# Nanobody mutations against a bacterial DUF1844 protein

The nanobody covered a largely hydrophobic patch on the helices of a bacterial DUF1844 domain-containing protein, along with an arginine-rich loop near the N-terminus and a second loop further along the chain. None of these binders was made or assayed, so all structures and binding effects are predictions.

Target: MDAAVGDDSLRGAGRRPLDFSTFLISLGTSALVQLGEAPDPTTGGQMTADITGARQTIDLLGIIEEKTRGNLSESEDALLKNLLRDLRLRAIQGNRQEQ

Starting nanobody: QVQLQESGGGLVQPGGSLRLSCAASGLISRINAMGWFRQAPGKEREFVAMIISIGGYTDYADSVKGRFTISRDNGKNTVYLQMDSLKPEDTAVYYCAAAPVVRPGATQASDYDSWGQGTQVTVSS

Computed backbone of the complex, before any changes:
Amino acid sequence: MDAAVGDDSLRGAGRRPLDFSTFLISLGTSALVQLGEAPDPTTGGQMTADITGARQTIDLLGIIEEKTRGNLSESEDALLKNLLRDLRLRAIQGNRQEQ
Amino acid sequence: QVQLQESGGGLVQPGGSLRLSCAASGLISRINAMGWFRQAPGKEREFVAMIISIGGYTDYADSVKGRFTISRDNGKNTVYLQMDSLKPEDTAVYYCAAAPVVRPGATQASDYDSWGQGTQVTVSS
Repeated sequence: MDAAVGDDSLRGAGRRPLDFSTFLISLGTSALVQLGEAPDPTTGGQMTADITGARQTIDLLGIIEEKTRGNLSESEDALLKNLLRDLRLRAIQGNRQEQ
Repeated sequence: QVQLQESGGGLVQPGGSLRLSCAASGLISRINAMGWFRQAPGKEREFVAMIISIGGYTDYADSVKGRFTISRDNGKNTVYLQMDSLKPEDTAVYYCAAAPVVRPGATQASDYDSWGQGTQVTVSS
């Protein structure tokens, strides 16, 4: 009953069982942090962009899409496609806004 | 700093519907999660629904799933809570909340940094 763990770096995530959708959102959130669009909770909320890392994370989501093709539920497939579309657009917009 | 302003609350009969709105202003480009919480007198503030800015992901409390629908406009400035098949136990002050990032399963108020003033929903005959 007591699930209090002091070493959990993703506070809040421990209240929902990990499934494929929550895994995808965690990667998407990491990409947002790397794009500098969200604070990094592991560094006290500092907003520093790592565009190379963001692209790598987005590319990883793309590899996941290829490797899971034909094996996702409708909701999982829609989530993954929407995540990729949204993150790729943000990566393009972020670069141009900083010119 | 994000400012949130709720509207759409009111008195409605059981079985009725209401649509709540939450307009965001200020540093809205950094909002990546928005949600609704509610608090009945003498109870803790409880999670109702949330939506994140990427992927179209939404989540709902079990008590409202199938009856409530969260959505946002294309500009990401306004979030809505469509509340159908309302019951007396839905009576509460409803608060809009926002955060720059939340994780899946972010159902606690401490996951959110910005809050509206609340709007009263009363379901009574």

Residues are numbered sequentially along each chain, without an antibody numbering scheme. Each trial mutated the baseline, meaning the best design up to that point, and was compared with it.

## Trial 1: G55S and G105F

With G55S and G105F together, predicted binding suffered greatly. The backbone of Gly55 in CDR2 had hydrogen-bonded to the target's Asn82 and Asp86, while Gly105 in CDR3 had grazed its Arg16. The variant could not be placed reliably on the target. Either glycine may have occupied a spot too tight for the new side chain.

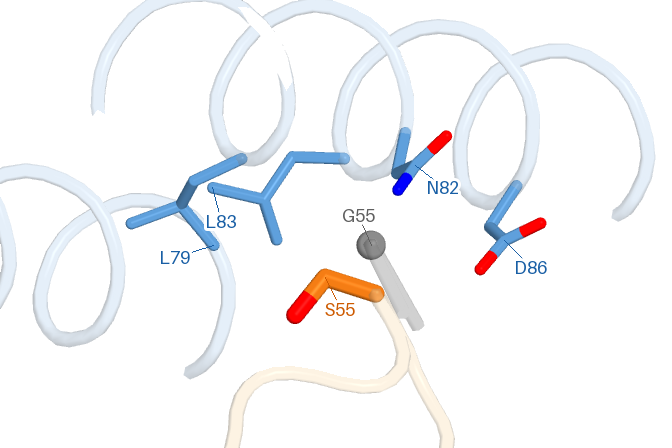
G55S near the target's Leu79, Asn82, Leu83 and Asp86, with the old side chain gray, the new one orange and target residues blue. Throughout, dashed lines are the polar contacts of just the one model drawn; only those that persist from model to model count as bonds in the text.

## Trial 2: P100G

P100G left predicted binding basically where it was. Pro100 in CDR3 had rested against the target's Pro39, whereas glycine only brushed Ala38 and Pro39. The binder's Gln108 also lost contact with the target's Arg15. The proline ring apparently contributed little, and the baseline stayed.

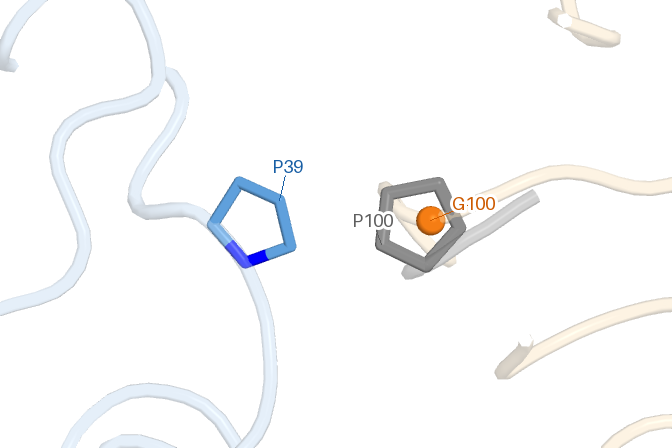
P100G beside the target's Pro39.

## Trial 3: D59R and R103K

The D59R and R103K variant seemed, in the model, to bind less strongly than the baseline. Asp59 in CDR2 had formed a salt bridge with the target's Arg16, but arginine there found no lasting partner. Neither Arg103 nor Lys103 in CDR3 held a stable contact. The binder moved, and its Gln108 left the target's Arg15. Charge reversal was a possible cause, though this trial could not separate the mutations.

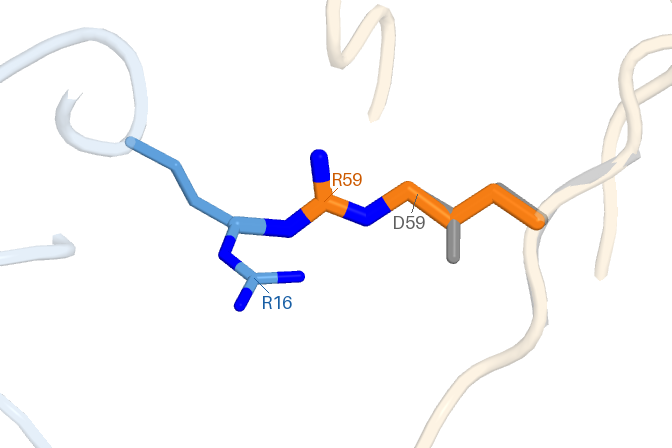
D59R beside the target's Arg16.

## Trial 4: T107S

As for T107S, predicted binding was essentially unaffected. Thr107 in CDR3 had lightly touched the target's Arg15, and serine skimmed Ala13 and Gly14 instead. The binder's Gln108 again lost its Arg15 contact. Neither small hydroxyl side chain engaged the loop firmly, which may explain the tie. The baseline was retained.

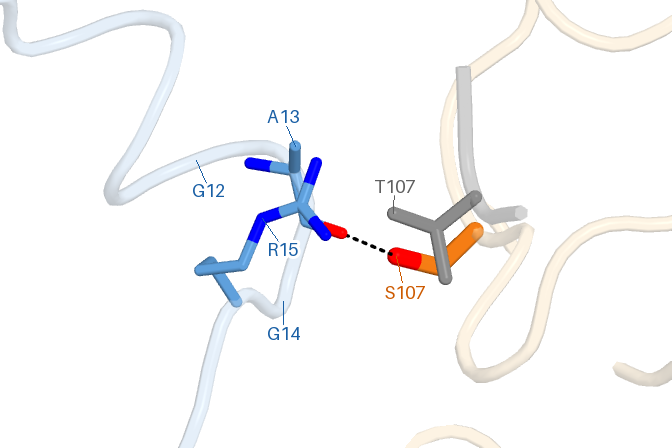
T107S near the target's Gly12, Ala13, Gly14 and Arg15.

## Trial 5: G55K and G105E

G55K and G105E pushed predicted binding far downward. No dependable complex emerged to show what became of the binder's Gly55 hydrogen bonds to Asn82 and Asp86, or its Gly105 contact with Arg16. Both new charges could in principle complement the nearby target residues, so crowding or backbone strain seemed likelier explanations.

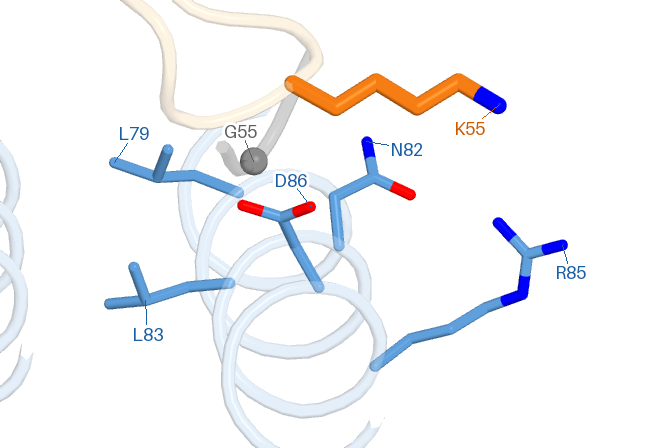
G55K near the target's Leu79, Asn82, Leu83, Arg85 and Asp86.

## Trial 6: Y57G and V101L

The Y57G and V101L variant was predicted to bind much less strongly than the baseline. Tyr57 in CDR2 had lain against the target's Ile25 and Leu79, and Val101 in CDR3 against its Ala38. The variant's position on the target was uncertain. Removing an aromatic ring from a hydrophobic patch could explain the loss, although leucine may also have fitted poorly.

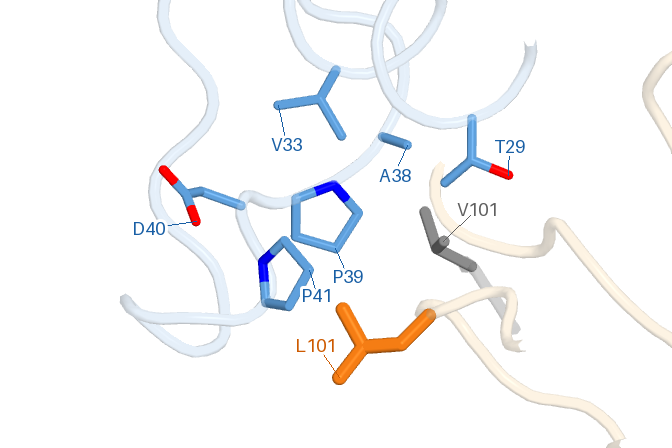
V101L among the target's Thr29, Val33, Ala38, Pro39, Asp40 and Pro41.

## Trial 7: R103G

With R103G, predicted binding improved. Arg103 in CDR3 had lacked a consistent partner, whereas Gly103 made a backbone-to-backbone hydrogen bond with the target's Arg11. The backbones of the binder's Gly105 and Asp111 gained hydrogen bonds to Arg15 and Arg11, respectively, and its Asn32 gained one to Arg90. Removing a long, positive side chain probably let CDR3 settle against the arginine-rich loop. This variant became the baseline.

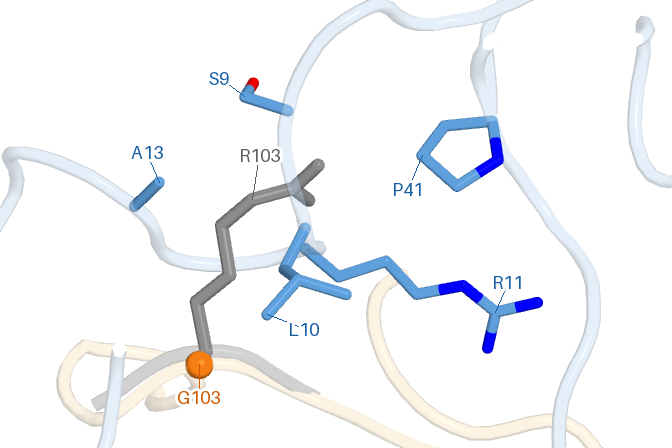
R103G near the target's Ser9, Leu10, Arg11, Ala13 and Pro41.

## Trial 8: V101I and T107D

V101I and T107D, both in CDR3, moved predicted binding upward. Ile101 touched the same target residues as Val101 had in the baseline: Leu10, Thr29 and Ala38. Asp107 turned threonine's glancing contacts with the target's Arg15 and Arg16 into a salt bridge with Arg15. Charge pairing and a fuller hydrophobic fit could each have helped, and both mutations were carried forward.

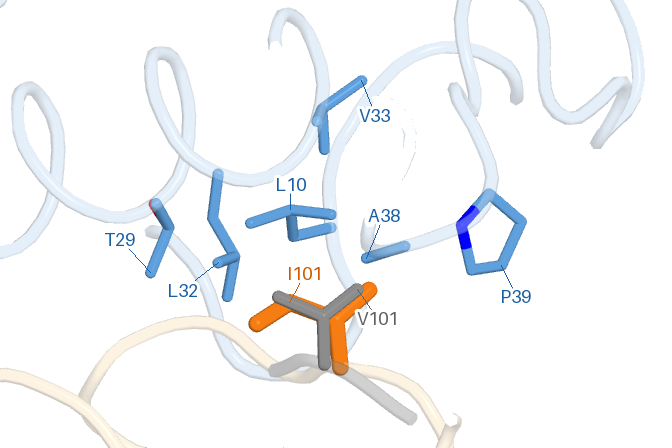
V101I among the target's Leu10, Thr29, Leu32, Val33, Ala38 and Pro39.

## Trial 9: G105D

The G105D variant appeared weaker than the baseline in predicted binding. Asp105 kept glycine's backbone hydrogen bond to the target's Arg15 and added packing against it, but formed no salt bridge. Elsewhere, the binder's Asn32 and Ser53 lost hydrogen bonds to Arg90, and its Ile52 lost contact with Ile25. Accommodating a side chain here may have disturbed the fit along the helices.

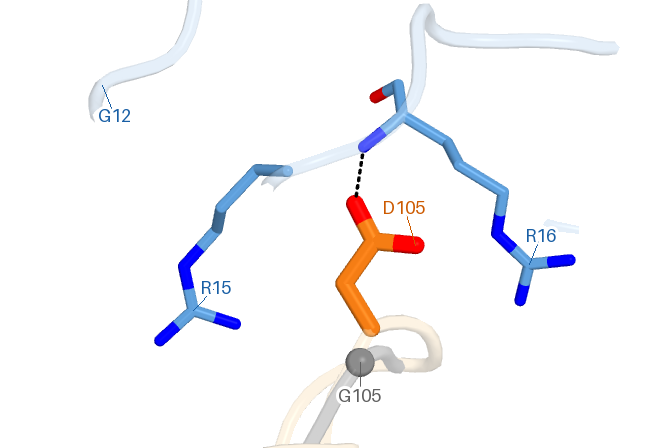
G105D near the target's Gly12, Arg15 and Arg16.

## Trial 10: N32Y

In the case of N32Y, predicted binding suffered severely. Asn32 in CDR1 had touched the target's Leu32 and hydrogen-bonded to Arg90 and the Glu37 backbone. Tyrosine kept the Leu32 contact but traded both bonds for a hydrogen bond and packing with Thr29. In CDR2, Ile52, Ser53 and Ile54 lost contacts with the target's Ile25, Arg90 and Asp86, respectively. The ring was probably too bulky to replace the compact amide.

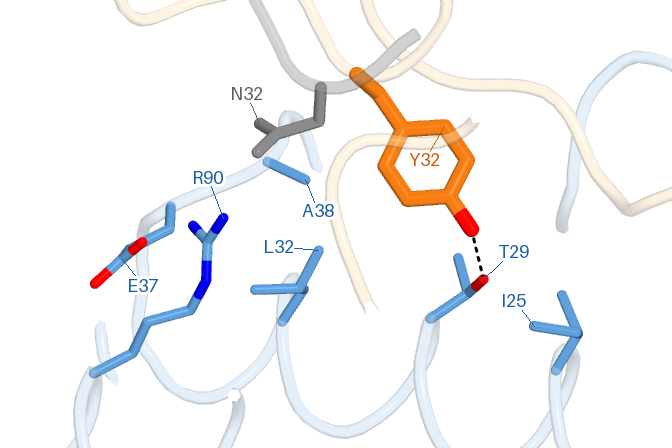
N32Y among the target's Ile25, Thr29, Leu32, Glu37, Ala38 and Arg90.

## Trial 11: G103K

G103K drove predicted binding downward. Lysine lost glycine's backbone hydrogen bond with the target's Arg11 and made no persistent contact of its own. The binder sat differently, with its Asn32 and Ser53 no longer bonded to Arg90 and its Ile101 away from Leu10. Like the original arginine, a long, positive side chain seemed ill suited to this positively charged loop.

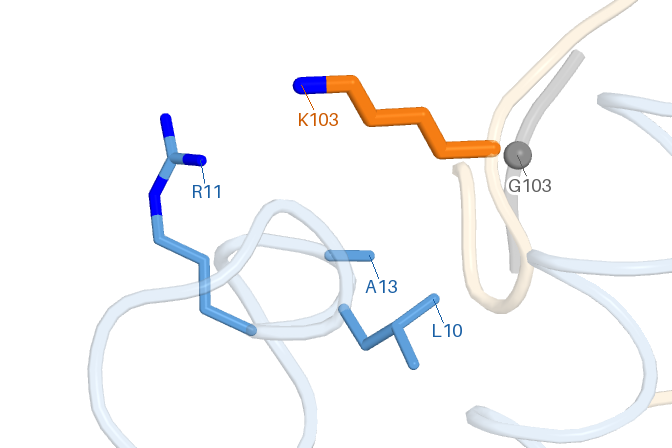
G103K near the target's Leu10, Arg11 and Ala13.

## Trial 12: I52V and A99D

The I52V and A99D variant was expected to bind far less strongly than the baseline. Ile52 in CDR2 had leaned on the target's Ile25, and Ala99 in CDR3 had grazed its Arg11. Neither replacement maintained a contact. The binder's Ile101 lost Leu10 and gained Pro41, while its Asn32 and Ser53 lost their bonds to Arg90. Valine may have been too short, or the unpaired aspartate may have disturbed CDR3.

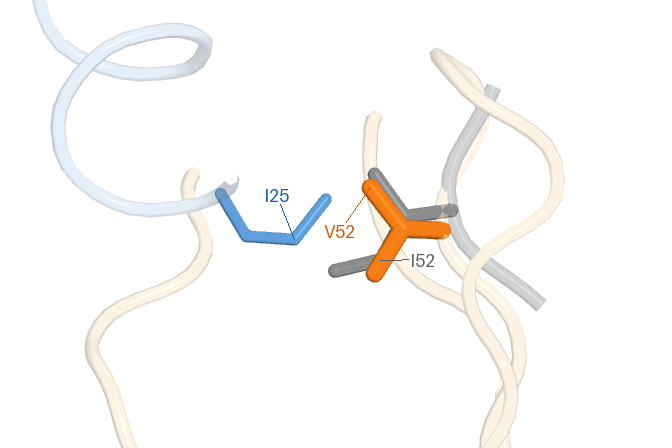
I52V beside the target's Ile25.

## Trial 13: D59R

With D59R alone, predicted binding was about the same. Arginine still lay against the target's Arg16, but like charges now faced each other in place of the salt bridge, and the binder's Ser53 lost its bond to Arg90. The contacts did not explain this tolerance. The bridge appeared dispensable in this baseline, so charge reversal alone could not safely be blamed for trial 3. Asp59 was kept.

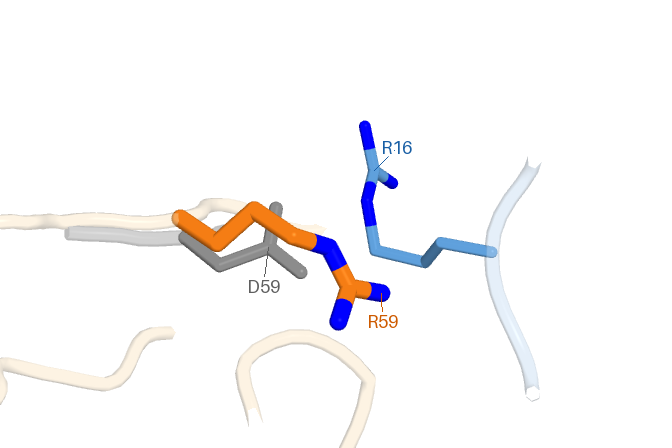
D59R next to the target's Arg16.

## Trial 14: V102D and D107S

V102D and D107S sent predicted binding sharply downward. In CDR3, Val102 had brushed the target's Leu10, Arg11 and Thr29, and Asp107 had paired with its Arg15. The variant yielded no trustworthy bound arrangement. Serine could not form that salt bridge, but it had been tolerated in place of threonine, so the new charge at position 102 may have added to the damage.

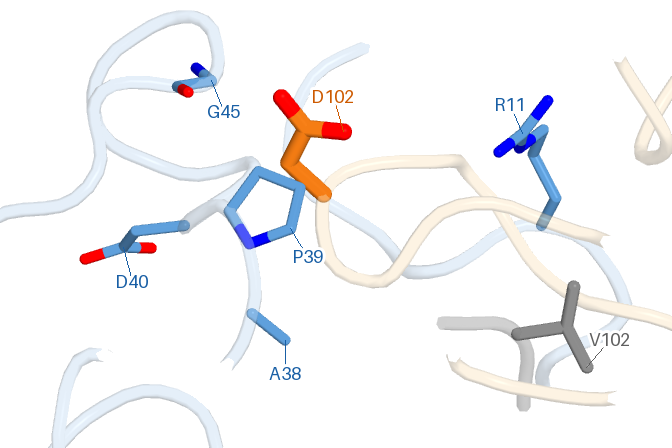
V102D, with the variant laid onto the earlier design's pose, near the target's Arg11, Ala38, Pro39, Asp40 and Gly45.

## Trial 15: S53F and I54V

The S53F and I54V variant seemed, by prediction, to bind more strongly than the baseline. In CDR2, Phe53 gave up serine's hydrogen bond to the target's Arg90 and only skimmed Asp86. Val54 kept isoleucine's hydrophobic contacts with the target's Leu32, Leu83 and Leu87 but dropped Gly28 and Asp86. Valine may have fitted those leucines more comfortably, though the contacts did not clearly explain the gain. Both mutations entered the baseline.

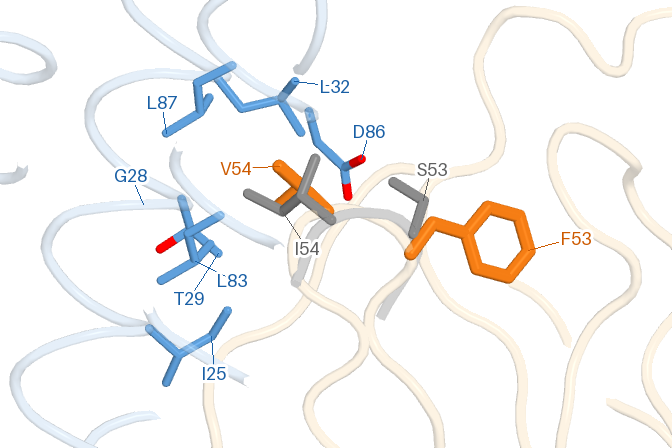
I54V and S53F near the target's Ile25, Gly28, Thr29, Leu32, Leu83, Asp86 and Leu87.

## Trial 16: P104L

With P104L, predicted binding suffered heavily. Pro104 in CDR3 had nestled against the target's Thr22 and Ile25, while leucine met Leu18, Thr22 and Ser26 in a displaced complex. The binder's Gly103 and Gly105 lost their backbone bonds to Arg11 and Arg15, and its Ile101 left Leu10. Proline's compact, rigid ring probably held the loop in shape for those contacts.

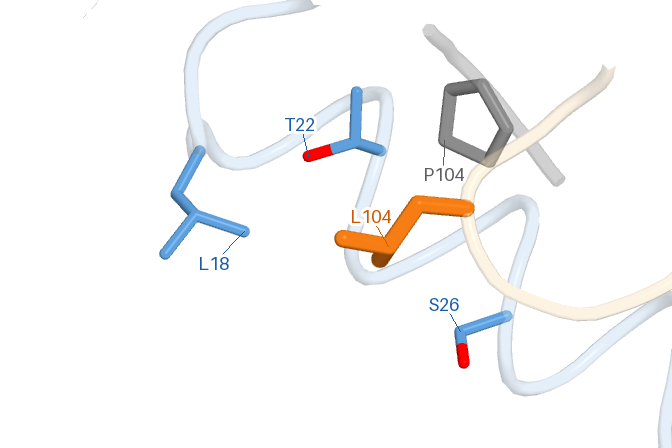
P104L, with the old binder laid onto the new pose, near the target's Leu18, Thr22 and Ser26.

## The resulting design

The best design came from trial 15 and carried S53F, I54V, V101I, R103G and T107D. Its interface was modelled with confidence, and its predicted binding was far better than that of the starting nanobody.

Final nanobody: QVQLQESGGGLVQPGGSLRLSCAASGLISRINAMGWFRQAPGKEREFVAMIIFVGGYTDYADSVKGRFTISRDNGKNTVYLQMDSLKPEDTAVYYCAAAPIVGPGADQASDYDSWGQGTQVTVSS

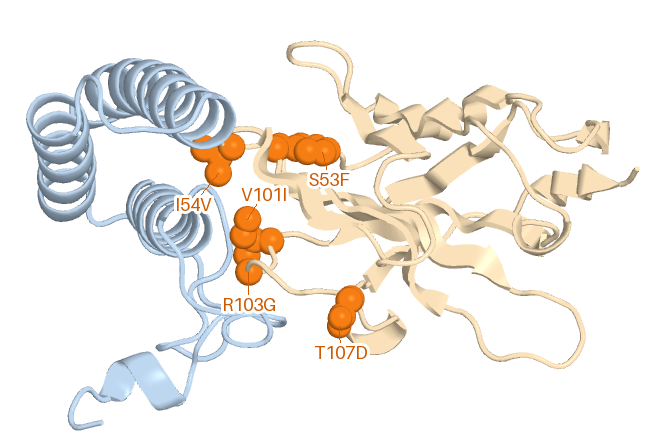
The whole final complex, with the target pale blue, the binder pale orange and side chains that differ from the start as orange spheres.

## What the target wants from a binder

On the helices, the predictions favored hydrophobic CDR2 side chains: Ile52 against the target's Ile25 and Thr29, Val54 (introduced with Phe53) against Leu32, Leu83 and Leu87, and Tyr57 against Ser21, Ile25 and Leu79. The binder's Gly55 supplied backbone bonds to Asn82 and Asp86. These positions were only changed in paired mutations, so their individual importance remained uncertain. In CDR1, compact, polar Asn32 was strongly preferred to tyrosine.

At the arginine-rich loop, the predictions favored a close-fitting CDR3, with Gly103 and Gly105 bonding through their backbones to the target's Arg11 and Arg15, and Pro104 between them. The binder's Ile101 provided hydrophobic packing beside them. Its Asp107, Asp111 and Asp113 formed salt bridges with the loop's arginines in the final model, while positions 59 and 100 tolerated the single mutations tried.

The changes to avoid, according to the predictions, were a long, positive side chain at binder position 103, a bulky ring at 32, and replacement of Pro104 or the glycines at 55 and 105. Negative charge was no general remedy for this positive surface, as variants with new acidic residues at 99, 102 or 105 all lost predicted binding strength.